User: The target is a corrinoid adenosyltransferase from Desulfatibacillum: MSIYTGGGDKGKTSLLSGERVSKADPRVEAYGTLDELTAQLGVCRAQLNQFPACAPFAGMIVNIQRDLFRVGMQLSSSPKYWSKLSAPINSDDIQSLEQAIDALEKAFGLPGFFVSPGRTLAGASLHVARTICRRAERQAWAAAGDVESYALILKYINRLSDLLFSLSWTAEIRILLTEELSHGNHDAHL

The starting design is a 65-residue minibinder: MKKKEKRREKWEKKLEEALKSVKESMEKLKEAKFDPEKQDELKDEIVRKMKRVERIIKKMEEEEE

Backbone model:
Amino acid sequence: MSIYTGGGDKGKTSLLSGERVSKADPRVEAYGTLDELTAQLGVCRAQLNQFPACAPFAGMIVNIQRDLFRVGMQLSSSPKYWSKLSAPINSDDIQSLEQAIDALEKAFGLPGFFVSPGRTLAGASLHVARTICRRAERQAWAAAGDVESYALILKYINRLSDLLFSLSWTAEIRILLTEELSHGNHDAHL
Amino acid sequence: MKKKEKRREKWEKKLEEALKSVKESMEKLKEAKFDPEKQDELKDEIVRKMKRVERIIKKMEEEEE
């Protein structure tokens, strides 16, 4: 079987439901951006795995990547078929994101304002993931024909961007603190 | 026993002061929100103050033994 089929050459593609739609369809745009987000989170996870102190953050990203497949399956189908999916997004998934944000805040505090990325590669990469997540949210709104049916998916994506901000800050501070603690002869404020 | 309690109270006061110092640097970070270079300097300042917090906590754990 070839990796290419030629079926997309005429500006059409298939949703997971089998429905043929324009490649410009809002659902195709949203699904593609979620795929991009999943890939960027893979970059973030690889970077975080270089630091043992960040292992819990890498674990959170694995769970988010699993959730994004579930979101994508719903966005690529009609709400009337969601009961046939094995794992549609539910309110517990959103609560898990909220609990993760709260845990990060208790551990290190969180800024309630924009913080520029750039001190660490992992922090900057998580900020990129956040901006992709915000684009995915806009595209999911454009794809949502019935906003009431899509409310949980939209809330999940919105809360995920908040978690990615929290992770970007916390991971950067954790990495910098790890380096500072390993410098046995350096502490200007002791 | 009174001597151990006085040492614990001394370290708890040091911890409170160190945490307050971290919070003060967080406020400076907010004030510099559109100055990326200043924010990077303040992140380094915050990390150094957090290193002091970690050392105080470690010392308090050692005194509990």
């Amino acid at each position: 079987m070839s990796i290419y089929t030629g079926g997309g050459d005429k500006g059409k593609t298939s949703l997971l439901s089998g429905e043929r739609v324009s490649k410009a369809d809002p659902r195709v745009e949203a699904y593609g951006t979620l795929d991009e987000l999943t890939a960027q989170l893979g970059v973030c996870r690889a970077q975080l795995n270089q630091f043992p102190a960040c292992a819990p953050f890498a674990g959170m990203i694995v769970n988010i990547q699993r959730d994004l497949f579930r979101v994508g399956m719903q966005l690529s189908s009609s709400p009337k078929y969601w009961s046939k999916l094995s794992a549609p997004i539910n309110s517990d998934d959103i609560q898990s994101l909220e609990q993760a944000i709260d845990a990060l805040e208790k551990a290190f505090g969180l800024p309630g304002f924009f913080v520029s990325p750039g001190r660490t590669l992992a922090g900057a990469s998580l900020h990129v993931a956040r901006t992709i997540c915000r684009r995915a949210e806009r595209q999911a709104w454009a794809a949502a024909g019935d906003v009431e049916s899509y409310a949980l998916i939209l809330k999940y994506i919105n809360r995920l961007s908040d978690l990615l901000f929290s992770l970007s800050w916390t991971a950067e501070i954790r990495i910098l603190l790890t380096e500072e603690l390993s410098h046995g002869n350096h502490d200007a404020h002791l | 026993m009174k001597k151990k309690e006085k040492r614990r109270e001394k370290w708890e006061k040091k911890l409170e002061e160190a945490l307050k110092s971290v919070k003060e640097s967080m406020e400076k970070l907010k004030e510099a929100k559109f100055d990326p270079e200043k924010q990077d300097e303040l992140k380094d300042e915050i990390v150094r103050k957090m290193k002091r917090v970690e050392r105080i906590i470690k010392k308090m754990e050692e005194e509990e033994e």

Where do they meet?

Expert: The site combines a helical face of the target, including W169, E172, I173, L176, L177 and E180, with a loop carrying P111, F113, F114, S116 and R119. The binder's first helix rests against P111, F113 and W169, while its second runs from the loop along the helical face. All structures and binding effects here are computed predictions, with no measurements behind them.

User: The first round tries M50F in the binder. What happens?

Expert: It ranks higher than the start and becomes the baseline, the design that new mutations build on and are compared with. M50, in the second helix, packs against the target's I173. Phenylalanine keeps that contact and also reaches the target's F108, although binder P36 eases away from S116. A broad aromatic ring probably covers this hydrophobic patch better than a slender methionine.

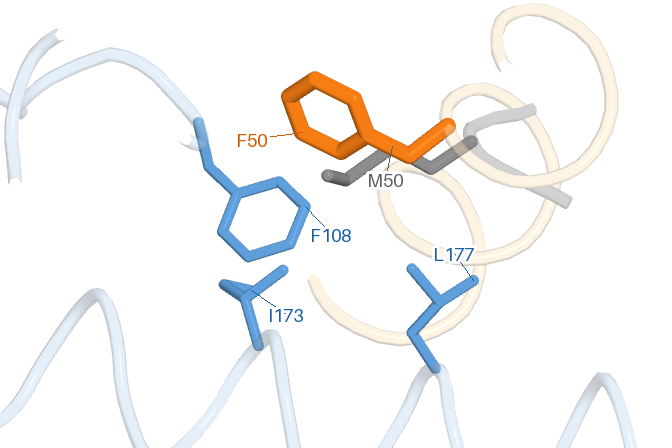
M50F beside the target's F108, I173 and L177, with the old side chain gray, the new one orange and target residues blue. Only one of the repeated predictions is pictured each time, with dashes for its possible hydrogen bonds; the discussion ignores those that don't recur across predictions.

User: What does K33Q do?

Expert: Predicted affinity is essentially unchanged, so K33 stays. In the loop between the binder's helices, lysine only grazes the target's F114, and glutamine only grazes F113 and F114. Neither takes a firm hold in this model.

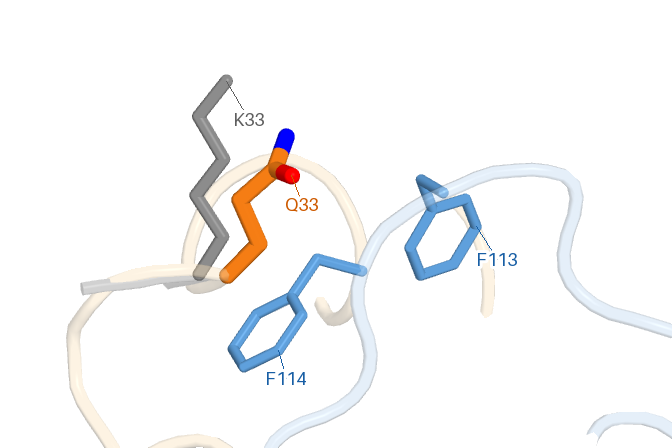
K33Q near the target's F113 and F114.

User: And P36L?

Expert: This ranks lower and is dropped. P36, near the start of the second helix, lightly touches the target's S116, and leucine merely brushes F114 and S116. Elsewhere, binder M26 and K30 gain packing along the target's G109 to P111, while binder K43 loses its packing on R119. That redistribution suggests that replacing proline shifts how the binder sits.

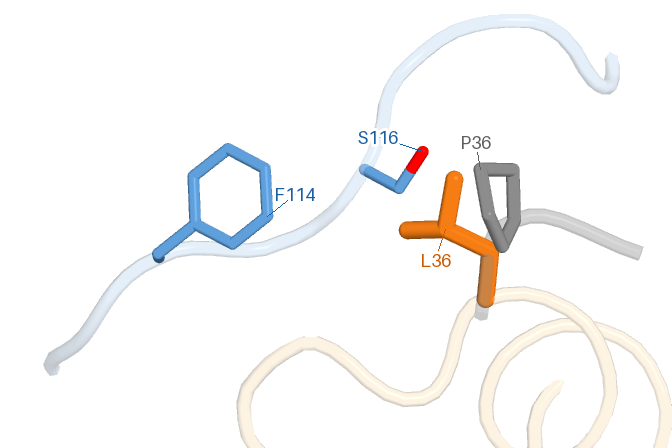
P36L next to the target's F114 and S116.

User: How about P36S?

Expert: Predicted affinity decreases sharply, and the binder has no reliable placement on the target. Proline's faint contact with S116 hardly explains this. Since both a hydrophobic and a small polar replacement fare worse, its rigid ring may help shape the turn into the second helix. P36 stays.

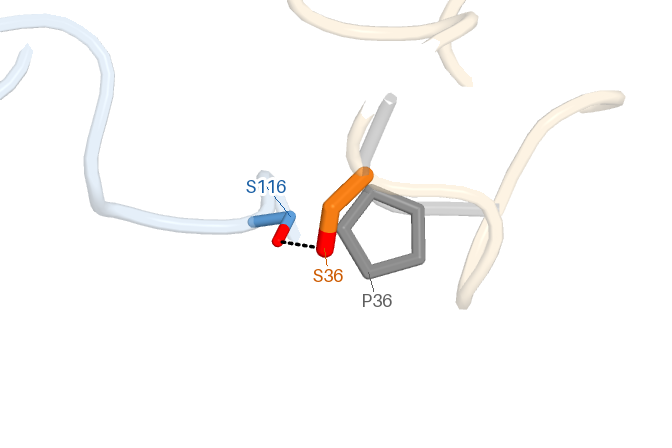
P36S with the target's S116.

User: What comes of D44W?

Expert: The variant ranks far lower and is discarded. D44, in the second helix, forms a salt bridge with the target's R119, whereas with tryptophan the complex cannot be modelled confidently. Losing the negative charge, adding a bulky ring, or both could be responsible.

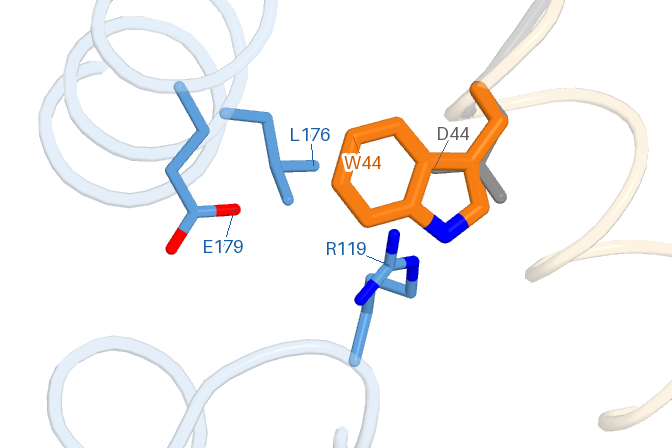
D44W laid onto the earlier design's pose, with the target's R119, L176 and E179.

User: And D40W together with D44Q?

Expert: Predicted affinity decreases steeply, so both aspartates remain. D40 packs against the target's R119 one helical turn from the D44 salt bridge. The pair of mutations removes both negative charges, and no trustworthy pose emerges. Their effects cannot be separated, but both replacements of D44 are consistent with R119 favoring an acidic partner.

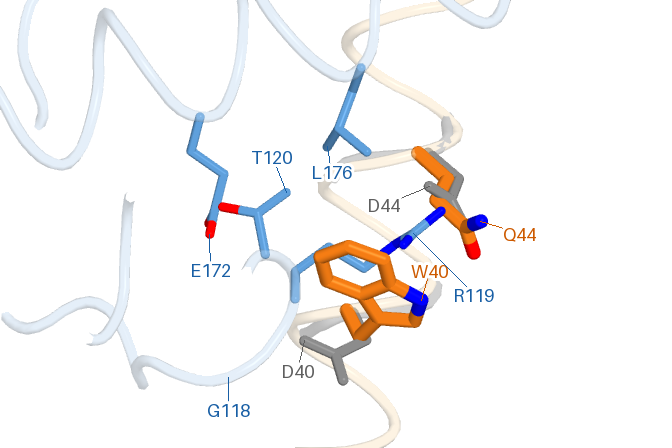
D40W and D44Q laid onto the earlier design's pose, around the target's G118, R119, T120, E172 and L176.

User: How do K14L and E65Q fare together?

Expert: They rank higher, and both join the baseline. Position 14 is in the first helix and position 65 at the binder's C-terminus. Neither touches the target consistently before or after, so contacts do not explain the gain. An effect on the binder's own fold is possible, but neither mutation can be credited individually.

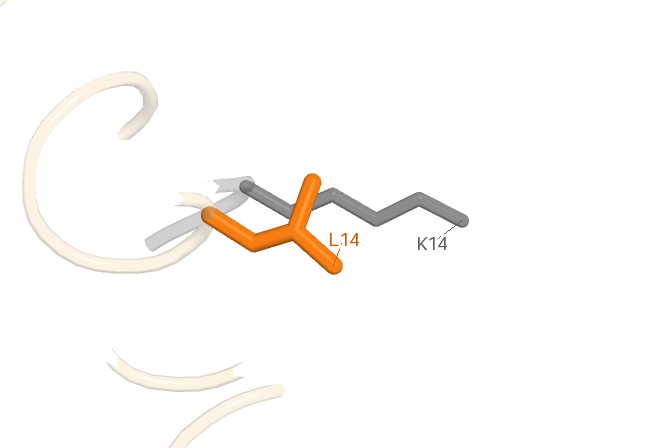
K14L, with no target residue close enough to be drawn.

User: What about K51A?

Expert: Predicted affinity increases, and A51 is carried forward. In the baseline, this second-helix lysine forms a salt bridge with the target's E180 and packs on L181. Alanine gives up the bridge and only skims L177, E180 and L181, so added contacts are not the explanation. Exposed salt bridges often contribute little, and a small, helix-favoring residue may let the two surfaces settle together more easily.

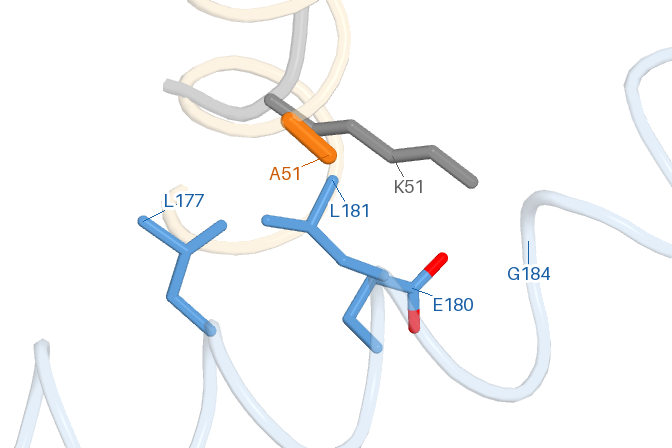
K51A facing the target's L177, E180, L181 and G184.

User: What is the result for V47A?

Expert: It ranks much lower, and valine is retained. V47 sits in the middle of the second helix's binding face, against the target's I173, L176, L177 and E180. With alanine, the binder's position becomes uncertain. Removing valine's branches probably leaves a gap in this largely hydrophobic patch.

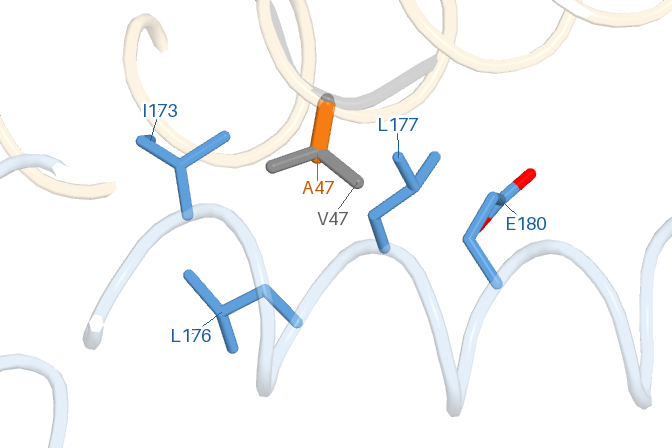
V47A laid onto the earlier design's pose, among the target's I173, L176, L177 and E180.

User: What happens with K33Q and F50Y in the same round?

Expert: The pair ranks higher and forms the new baseline. Where K33 only grazes F114, Q33 now packs on the target's F113 and F114 and hydrogen-bonds to the F114 backbone. F50 packs on the target's F108, I173 and L177; Y50 keeps F108 and L177 and trades I173 for a hydrogen bond to the F108 backbone. Tyrosine suits a hydrophobic patch bordered by accessible backbone, offering both a ring and a hydroxyl. K33Q alone makes no difference on an earlier baseline, which hints at a role for tyrosine, but F50Y is not isolated and the two may cooperate.

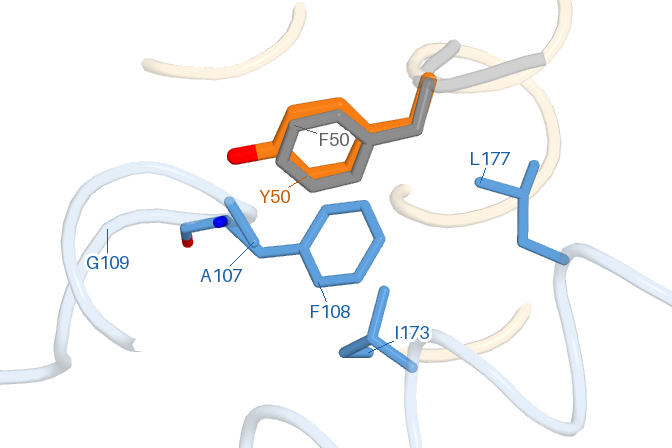
F50Y with the target's A107, F108, G109, I173 and L177.

User: And P36D with E54D?

Expert: A large decrease in predicted affinity rules this pair out. D36 gains a hydrogen bond to the target's S116, and binder D40 gains a backbone hydrogen bond with R119. However, E54 in the second helix forms a salt bridge with the target's R174 and packs on L177 and L181, while D54 keeps only L181. Binder Q33, V47 and A51 also lose some packing. Aspartate has the same charge as glutamate but is probably too short here, though losing proline may also account for the drop.

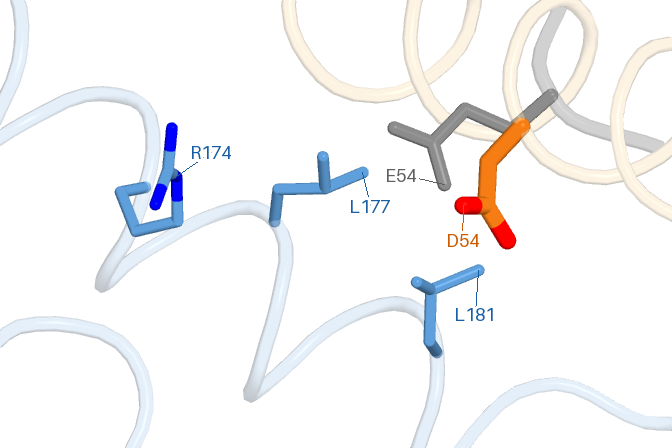
E54D near the target's R174, L177 and L181.

User: What do K30N and Q39N do?

Expert: Together they rank lower, and neither is kept. K30, in the first helix, packs on the target's F113, whereas N30 moves to P111 and hydrogen-bonds to the G112 backbone. Q39, in the second helix, hydrogen-bonds to the backbone of the target's F114 and S116, but the shorter N39 reaches only S116. Binder L29 also loses F113, and Q33 loses F114. New packing of L29 on V115 and binder K43 on W169 apparently cannot make up for the looser hold on the loop's phenylalanines.

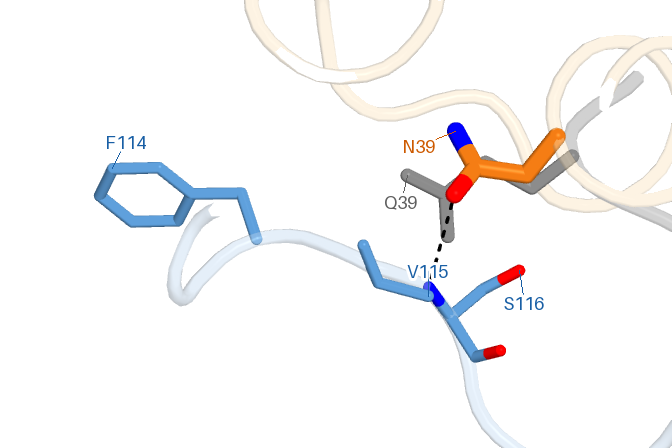
Q39N alongside the target's F114, V115 and S116.

User: How does L29K fare?

Expert: Predicted affinity decreases greatly, so leucine stays. L29 projects from the first helix against the target's F113 and W169, and the lysine variant yields no dependable pose. Burying a charge between these aromatic side chains is likely to be costly, while leucine matches their nonpolar surfaces.

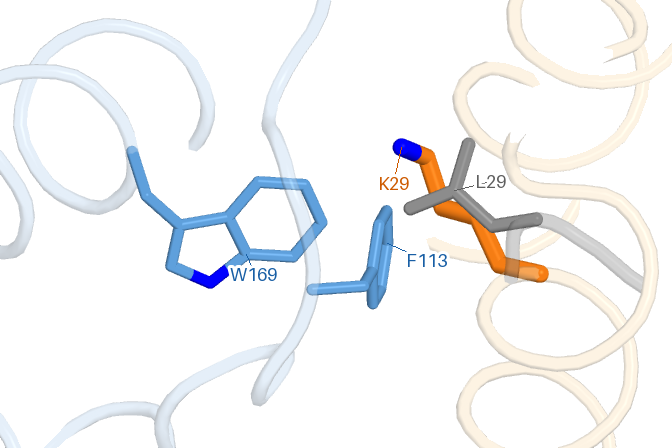
L29K with the target's F113 and W169.

User: What about Q39L plus D40N?

Expert: This combination ranks lower and is set aside. L39 packs on the target's V115 and S116, but its side chain cannot make glutamine's hydrogen bonds to the loop backbone. N40 still packs on R119, though without a complementary charge. Binder K43 gains packing on W169 while Q33 loses packing on F114. Both replacements of Q39 fit a preference for a long polar side chain, although each comes with a second mutation.

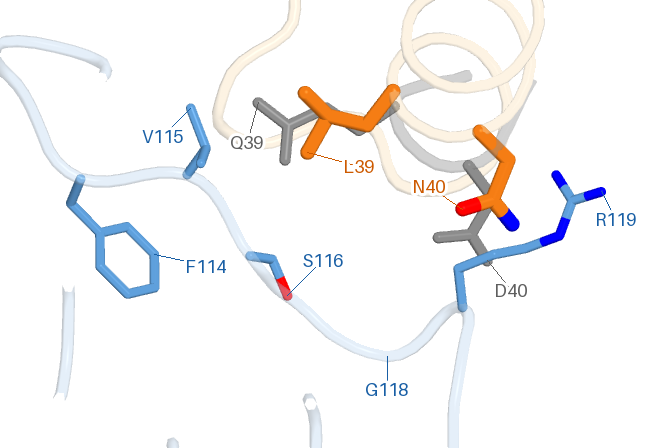
Q39L and D40N by the target's F114, V115, S116, G118 and R119.

User: And K43D with R55K?

Expert: They rank far below the baseline, which stands. K43, in the second helix, hydrogen-bonds to the target's S116 backbone, packs on R119 and forms a salt bridge with E172. R55, further along that helix, only brushes E180 and L181. The variant has no credible pose. K43D is the likelier cause, since it puts a short acid near E172, but the pairing leaves that unproven.

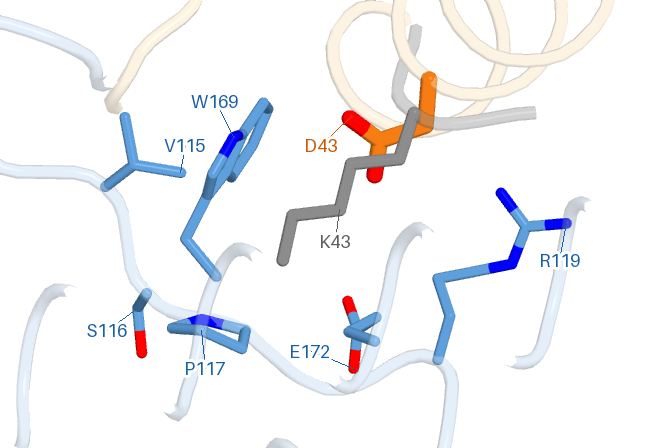
K43D among the target's V115, S116, P117, R119, W169 and E172.

User: What comes of V47I and Y50L?

Expert: Predicted affinity decreases by a wide margin, and both are dropped. I47 touches the same target residues as valine. L50 keeps L177 but loses both the packing and the backbone hydrogen bond with F108. Binder Q33 loses packing on F114, while R55 gains contact with the target's G184. The missing ring is a plausible cause, in line with the gain from M50F, though crowding by isoleucine cannot be excluded.

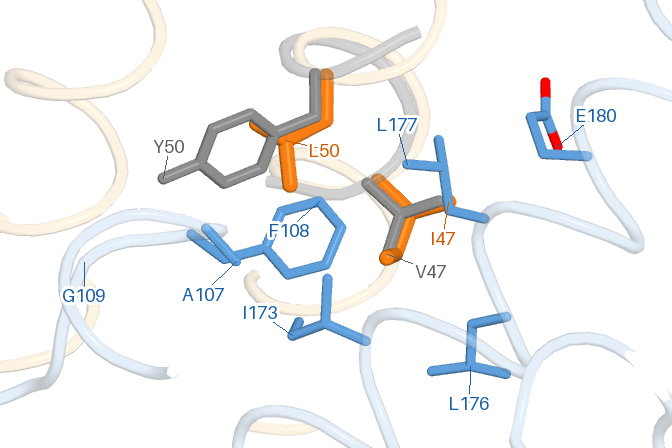
V47I and Y50L with the target's A107, F108, G109, I173, L176, L177 and E180.

User: How do P36H and K59F fare?

Expert: The pair ranks lower, leaving the baseline unchanged. H36 packs on and hydrogen-bonds to the target's S116. F59, late in the second helix, packs on L190, which lysine only grazes. Yet binder Q33 loses its hydrogen bond to F114, K43 its packing on R119, and V47 its packing on I173. Gains at the edges seem to come at the expense of central contacts, though neither mutation is isolated.

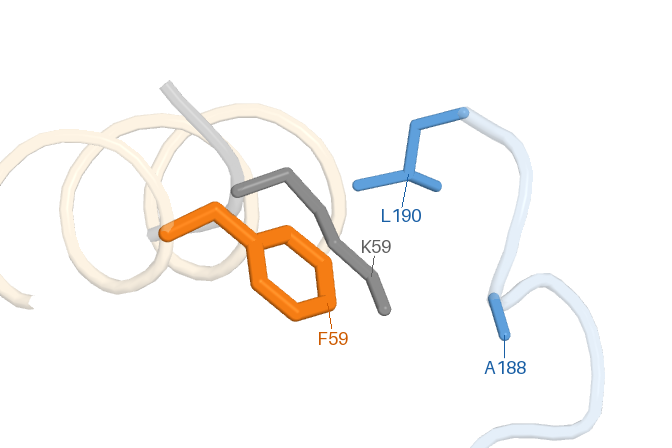
K59F near the target's A188 and L190.

User: Which design comes out best overall?

Expert: It is the one carrying K14L, K33Q, M50Y, K51A and E65Q. It ranks far higher than the start, and its interface is predicted with confidence.

Its sequence is: MKKKEKRREKWEKLLEEALKSVKESMEKLKEAQFDPEKQDELKDEIVRKYARVERIIKKMEEEEQ

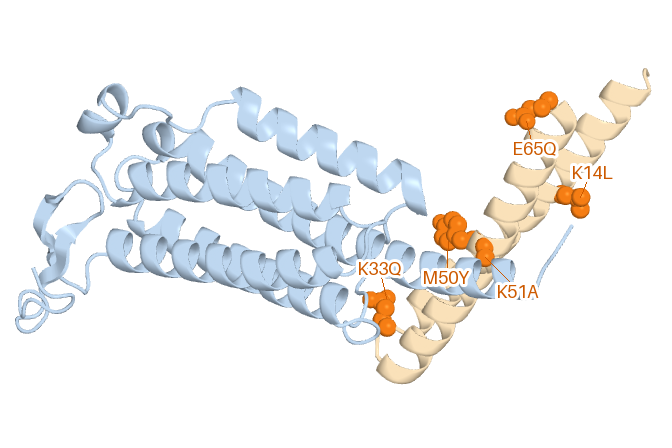
The whole final complex, with the target pale blue, the binder pale orange and side chains that differ from the start as orange spheres.

User: So what does this target want from a binder?

Expert: The predictions favor hydrophobic packing framed by polar side chains of sufficient reach. Binder M26 and L29 cover the target's P111, F113 and W169, with K30 also resting on F113. V47 fills the patch around I173, L176 and L177. Position 50 favors an aromatic ring against F108, with tyrosine adding a backbone hydrogen bond, and alanine at 51 is preferred to lysine.

Around that core, the best model has binder Q33, Q39 and K43 hydrogen-bonding to the target's loop backbone. Its charges are matched: D40 and D44 beside the target's R119, K43 with E172, and E54 with R174. Several of these preferences rest on paired mutations and are less certain.

The predictions argue against a lysine at 29, shrinking V47, losing the ring at 50, stripping the charges facing R119 and E172, or shortening Q39 and E54. They also favor keeping P36: it scarcely touches the target, yet every variant that replaces it ranks lower, even those that gain a hydrogen bond.